Researcher: The binder covers a largely helical surface, with a hydrophobic middle and charged edges, on an EscE/YscE/SsaE family type III secretion needle co-chaperone from Oceanospirillales.

The target sequence is MADNDFVSLSVTEDRLSTDKDGKHKQQLLAQLNQDLDTVRKKRNSGLAPDEFACADALIDAIDDAIKVVELTWHKHHDNKKTH

The starting minibinder, with 64 residues and three helices, is MSEEERERIARNRERKMRIPERVAREGPASGRFSEEFVSLVEALGAERFLETLRETLIMRRRLP

The two are predicted to dock like this:
């Protein structure tokens, strides 16, 4: 049980790394964009200050996650570049 | 982008994640959020959704 030499990527990164066609990437991005739209609509409907701050944090986190998913997929599926 | 700037961005992301994670964990018991708002956070599939967001923080640290 000790010294688990298992190479451990997050489940999400592992799936992106084997996703040659980008189909999983597109599904994940679609889900994240739907979540983003949902939170944006709730923020626009009027929230108390603490709720607004939480919605803002969610929007920022989702927007960043979208960028990271794209970049991570690209990292695993582009040729490695050196100078 | 410098390593220092990259690390600062990562720390800011981790800090921002704590807010929705707290809402999902405490929910209406905190008394600070309406039940309607807590239901929205729960409806996003808090465990699945927040787990994905947490994983992307890890993934960001692995980007060049």
């Amino acid at each position: 049980m000790a010294d688990n030499d298992f190479v451990s990527l997050s489940v999400t990164e592992d799936r992106l790394s084997t996703d040659k066609d980008g189909k999983h990437k597109q599904q994940l991005l679609a889900q994240l964009n739907q979540d983003l739209d949902t939170v944006r609509k709730k923020r626009n409907s009027g929230l108390a200050p603490d709720e607004f701050a939480c919605a803002d944090a969610l929007i920022d986190a989702i927007d960043d996650a979208i960028k990271v998913v794209e970049l991570t997929w690209h990292k695993h599926h582009d040729n490695k570049k050196t100078h | 982008m410098s390593e220092e700037e990259r690390e600062r961005i990562a720390r800011n992301r981790e800090r921002k994640m704590r807010i929705p994670e707290r809402v999902a964990r405490e929910g209406p018991a905190s008394g600070r959020f309406s039940e309607e708002f807590v239901s929205l956070v729960e409806a996003l599939g808090a465990e699945r959704f927040l787990e994905t967001l947490r994983e992307t923080l890890i993934m960001r640290r692995r980007l060049p």

Modeller: Every structure and binding effect here is predicted by computation rather than measured. Mutations are always in the binder, and each mutant is built on and compared with the current lead, initially that starting sequence.

Researcher: What happens with V23Y and M59T?

Modeller: Val23 in helix 1 touches target Cys54, while Met59 in helix 3 lies against target Thr12, Glu13, Val68 and Thr72. The mutant ranks lower and has no reliable pose. Threonine may lack methionine's reach, or tyrosine may crowd its site.

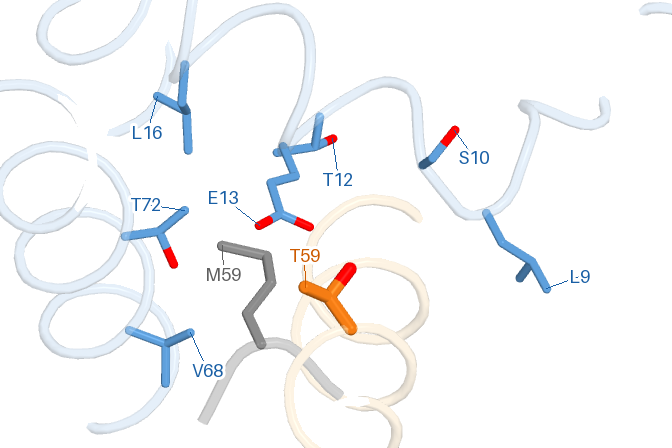
M59T near target Thr12, Glu13, Val68 and Thr72, with the old side chain gray, the new one orange and target residues blue. Throughout, dashed lines are the polar contacts of just the one model drawn; the discussion ignores those that don't recur across predictions.

Researcher: And L63A, in the tail?

Modeller: Leu63 rests on target Leu71. Alanine comes out behind in the prediction. Its placement is uncertain, but a methyl group probably cannot replace that hydrophobic contact.

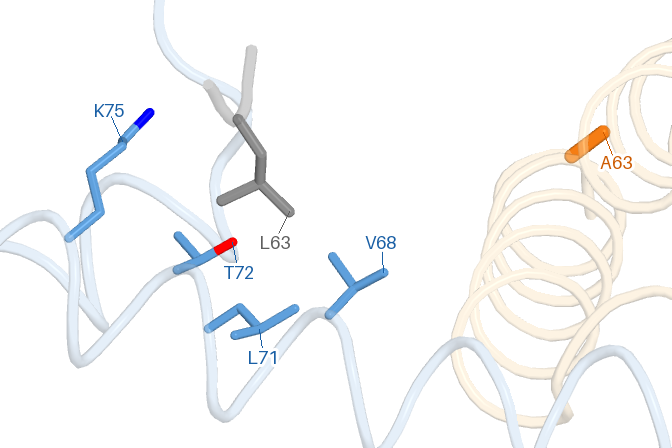
L63A, overlaid on the earlier pose, near target Leu71 and Lys75.

Researcher: How about I19V, E55N and T56L?

Modeller: Ile19 in helix 1 meets target Cys54 and Ala57. In helix 3, Glu55 hydrogen-bonds to target Val11 and Thr12, and Thr56 touches target Ala65 and Val68. The combination ranks lower, with no dependable pose. Losing glutamate's bonds is one possible cause.

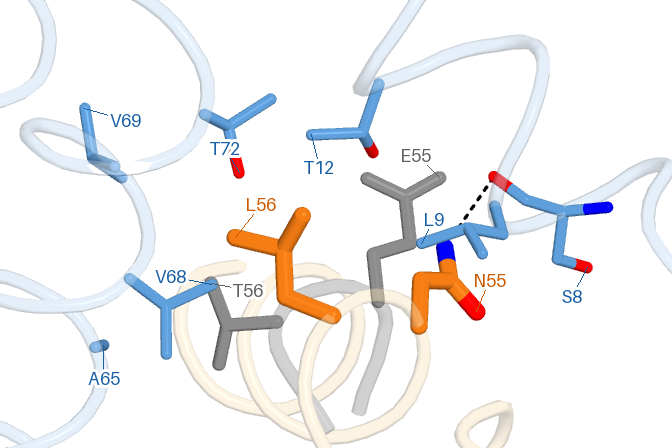
E55N and T56L near target Thr12, Ala65 and Val68.

Researcher: What do R13N, S34K and R48L do?

Modeller: Arg13 forms a salt bridge with target Asp64, loop residue Ser34 hydrogen-bonds to target Glu51, and Arg48 grazes target Gln31. This mutant falls behind, its contacts unresolved. Despite its complementary charge, lysine may not reproduce serine's short-range hydrogen bond.

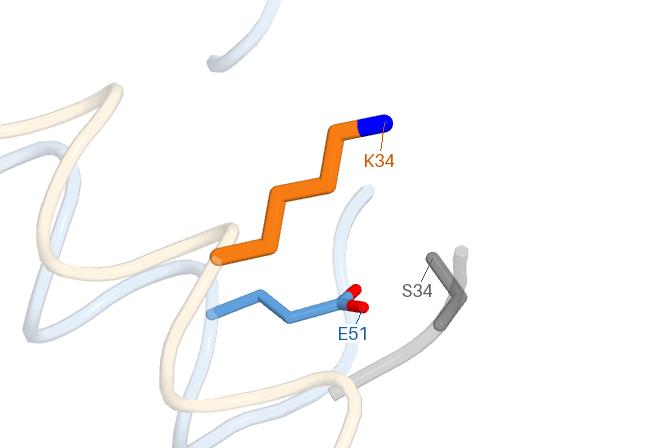
S34K, overlaid on the earlier pose, beside target Glu51.

Researcher: And R13L with R60V?

Modeller: Both arginines, in helices 1 and 3, pair with target Asp64, and Arg60 also touches target Val68. The mutant ranks higher and becomes the current lead. Leu13 now meets target Ala61, Val60 keeps the Val68 contact, and binder Ile9 settles against target Asp64. Smaller hydrophobic side chains may suit this patch better, though neither mutation can take the credit alone.

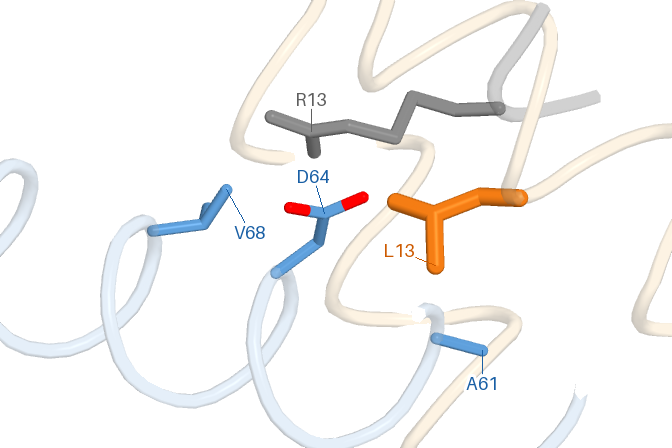
R13L near target Ala61, Asp64 and Val68.

Researcher: What about F49H and M59R, both in helix 3?

Modeller: Phe49 contacts target Ile62, and Met59 still spans target Thr12, Glu13, Val68 and Thr72. The pair ranks lower and cannot be placed reliably. Both mutations put polar groups where hydrophobic ones sat, which is probably costly.

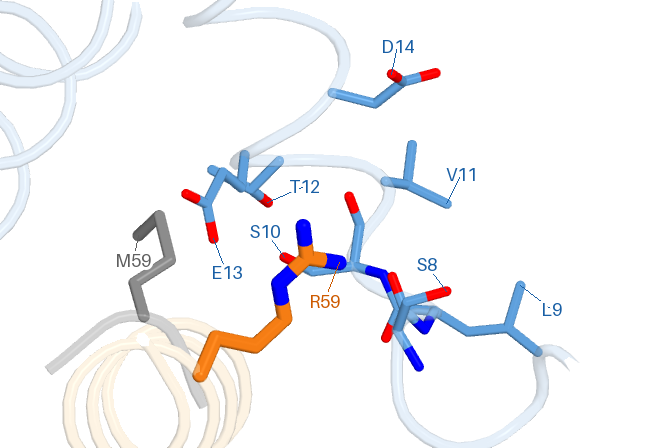
M59R, overlaid on the earlier pose, near target Thr12, Glu13 and Asp14.

Researcher: How do F37M, V41L and F49L fare?

Modeller: In helix 2, Phe37 lies against target Lys42, Leu47, Glu51 and Cys54, and Val41 skims target Leu58. Phe49 meets target Ile62. The result is about level, so the current lead stays. Met37 retains only Glu51, the leucines keep their predecessors' contacts, and binder Leu40 and Leu44 gain packing on target Thr38, perhaps compensating.

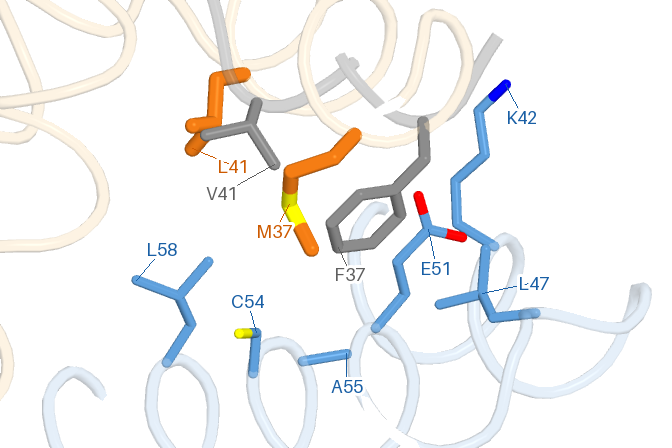
F37M and V41L near target Leu47, Glu51, Cys54 and Leu58.

Researcher: And V23M?

Modeller: Val23 now only brushes target Cys54. The ranking is essentially unchanged, and valine stays. Methionine makes the same marginal contact, suggesting that extra length offers little here.

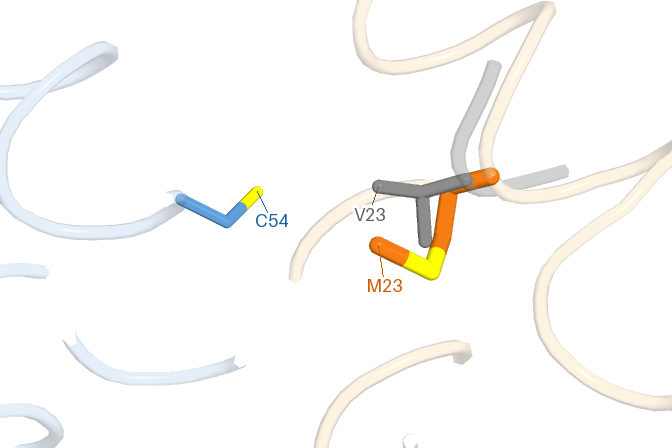
V23M beside target Cys54.

Researcher: What comes of I58L and L63H?

Modeller: Ile58 in helix 3 touches target Ser10, and Leu63 covers target Leu71. The mutant comes out behind. Leu58 shifts to target Leu9, while His63 leaves Leu71 and only grazes target Lys75. Together with L63A, this suggests that the tail benefits from a sizeable hydrophobic side chain.

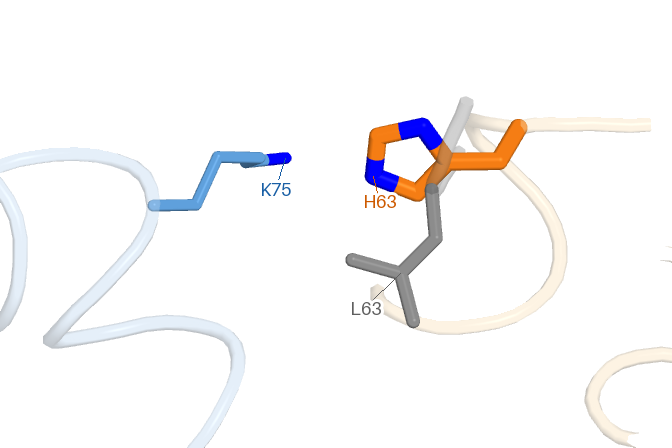
L63H near target Lys75, with the old binder overlaid on the new pose.

Researcher: What about E55R?

Modeller: Glu55 hydrogen-bonds to target Ser10 and Thr12, and to the backbone of target Val11 and Thr12. Arginine ranks far lower, without a trustworthy pose. A carboxylate can accept hydrogen bonds from the exposed amides at the start of a helix. Arginine cannot, which likely explains the drop.

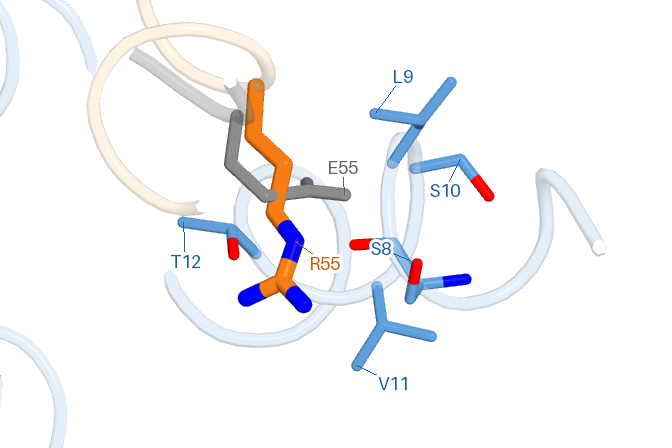
E55R near target Ser10, Val11 and Thr12.

Researcher: And P20V, in helix 1?

Modeller: Pro20 makes glancing contact with target Leu58. Valine comes out ahead and joins the current lead. It too hardly reaches Leu58, so direct contact does not explain the gain. Removing proline may steady the helix, and elsewhere binder Ser39 gains a hydrogen bond to target Lys42.

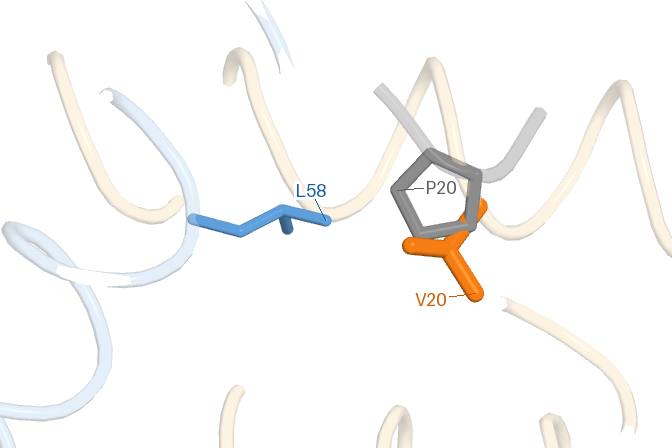
P20V beside target Leu58.

Researcher: How does K16R with L40A compare?

Modeller: Lys16 in helix 1 lies along target Ala57, Leu58 and Ala61, and Leu40 in helix 2 along target Thr38, Val39 and Lys42. This mutant ranks lower. Arg16 gains a salt bridge to target Asp60 but loses Leu58, and Ala40 keeps only Lys42. The lost packing may outweigh the new charge pair.

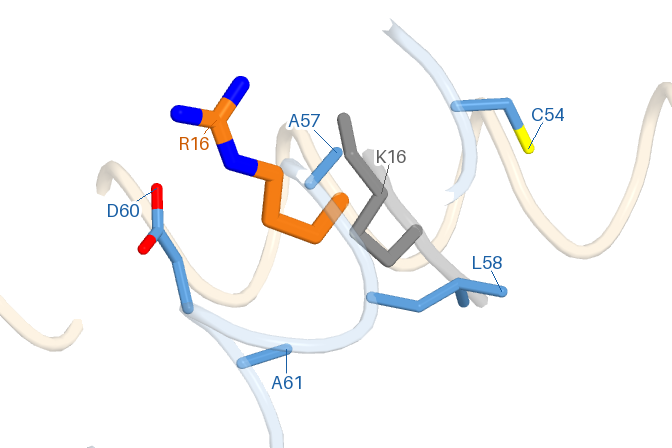
K16R near target Ala57, Leu58, Asp60 and Ala61.

Researcher: What does T52I do?

Modeller: Thr52 in helix 3 scarcely reaches target Leu32. Isoleucine comes out far behind. Its own contact is just as faint, leaving the drop without a clear explanation. Contacts shift elsewhere, including loss of the bond from binder Ser39 to target Lys42, so the effect may be indirect.

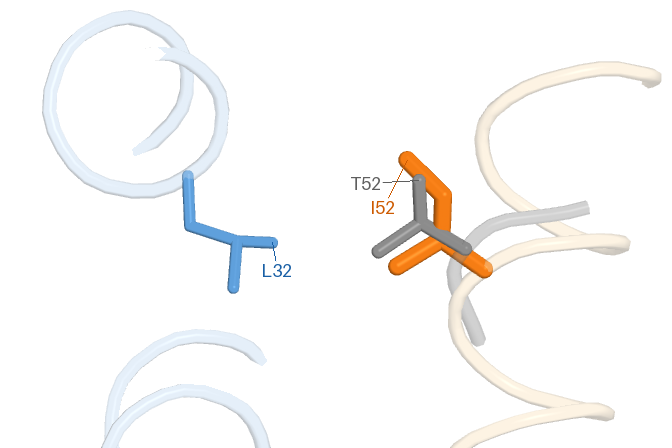
T52I beside target Leu32.

Researcher: And E36Y, E55Y and M59W?

Modeller: Glu36 in helix 2 skims target Gly46 and Leu47, Glu55 bonds to target Ser10 through Thr12, and Met59 sits among target Thr12, Glu13, Val68 and Thr72. The mutant ranks far lower, with no credible pose. Tyrosine removes the carboxylate at 55, and tryptophan may be too bulky at 59.

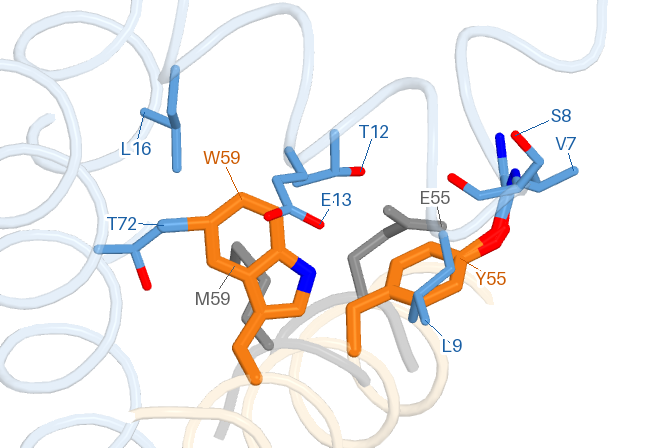
M59W and E55Y near target Thr12, Glu13, Leu16 and Thr72.

Researcher: What about R8N, L44H and R62L?

Modeller: Arg8 pairs with target Asp64, and Leu44 in helix 2 contacts target Asp35, Thr38 and Val39. Arg62 pairs with target Glu13 and bonds to the backbone of target Ser8. The prediction puts this mutant far behind. Asn8 has no stable contact, His44 merely brushes Thr38, and Leu62 meets target Leu9 while keeping its backbone bond to target Lys75. Lost salt bridges and lost packing could both contribute.

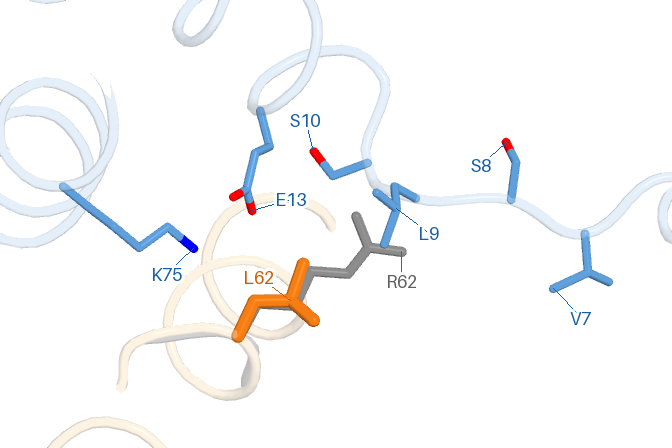
R62L near target Ser8, Leu9, Glu13 and Lys75.

Researcher: How do K16A, F33Y and T56I fare?

Modeller: Lys16 touches target Ala57, Leu58 and Ala61, loop residue Phe33 grazes target Glu51, and Thr56 meets target Ala65 and Val68. This mutant ranks far higher and becomes the current lead. Ala16 keeps Leu58, Tyr33 remains marginal, and Ile56 adds target Val69. Binder Asn12 and Arg15 also engage target Asp64 and Ala57, respectively. Isoleucine may fill the hydrophobic patch better, and alanine may let helix 1 settle, but their effects are not separated.

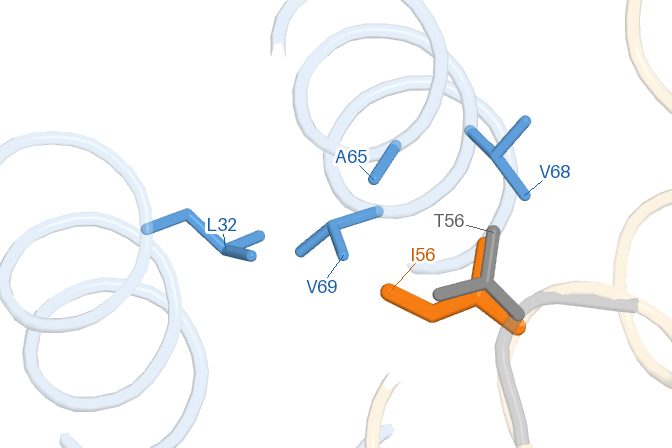
T56I near target Leu32, Ala65, Val68 and Val69.

Researcher: And F49H, I56M and I58T?

Modeller: Phe49 contacts target Asp35 and Ile62, Ile56 covers target Ala65, Val68 and Val69, and Ile58 touches target Ser10. The combination falls far behind. His49 hydrogen-bonds to Asp35 but leaves Ile62, Met56 loses Val68, and Thr58 has no lasting contact. The new bond probably cannot repay the hydrophobic packing lost along helix 3.

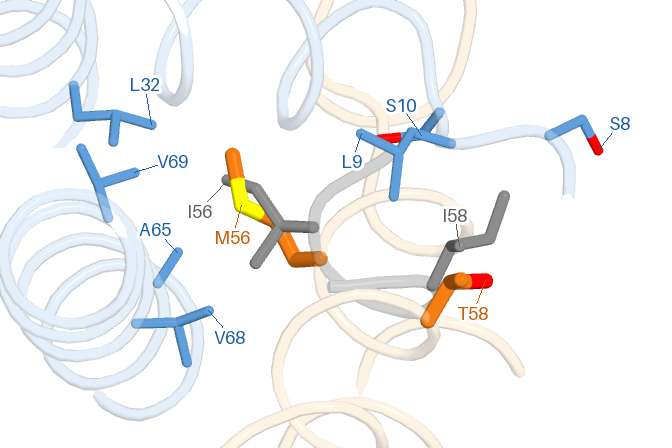
I56M and I58T near target Ser10, Ala65, Val68 and Val69.

Researcher: What happens with R8A, L44H and E55L?

Modeller: Arg8 pairs with target Asp64, though close to the like charge of target Lys67. Leu44 contacts target Asp35, Thr38 and Val39, and Glu55 bonds to target Ser10 through Thr12. The mutant ranks far lower. Ala8 loses steady contact, His44 keeps only Thr38, and Leu55 touches target Leu9 without hydrogen bonding. Given E55R, losing glutamate is a likely contributor.

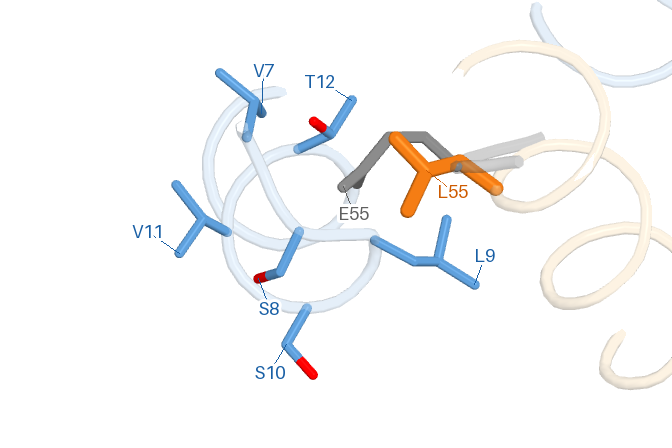
E55L near target Leu9, Ser10, Val11 and Thr12.

Researcher: Which design is best overall?

Modeller: The one carrying R13L, K16A, P20V, F33Y, T56I and R60V ranks far higher than the start, with a confidently predicted interface.

Its sequence is MSEEERERIARNLERAMRIVERVAREGPASGRYSEEFVSLVEALGAERFLETLREILIMVRRLP

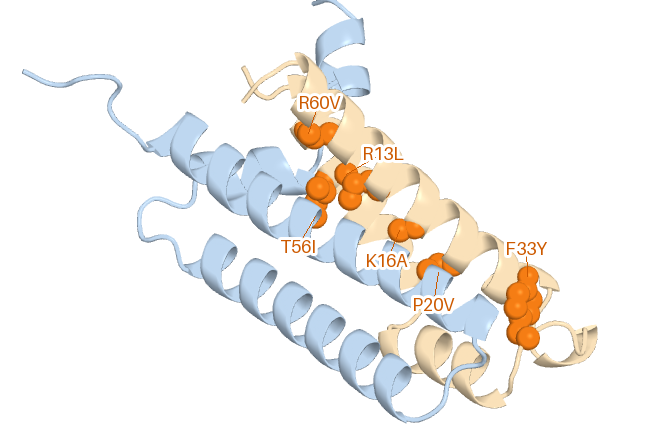
The whole complex, with the target pale blue, the binder pale orange and side chains that differ from the start as orange spheres.

Researcher: What does this target want from a binder?

Modeller: The predictions favor hydrophobic packing with well-placed polar anchors. The clearest anchor is binder Glu55, bonding to target Ser10 through Thr12. Single mutations also support leucine at 63 against target Leu71, valine over proline at 20, and threonine over isoleucine at 52.

Evidence from combined mutations is less direct. It favors binder Ile56, Met59 and Val60 around target Val68, Leu40 and Leu44 around target Val39, and phenylalanine or leucine at 49 against target Ile62. Binder Leu13 and Ala16 appear to suit target Ala61 and Leu58. At the edges, binder Arg8, Ser34 and Arg62 provide partners for target Asp64, Glu51 and Glu13, respectively.

The predictions argue against replacing binder Glu55, putting polar side chains at 44, 49, 59 or 63, and giving up hydrophobic packing for an extra salt bridge or hydrogen bond.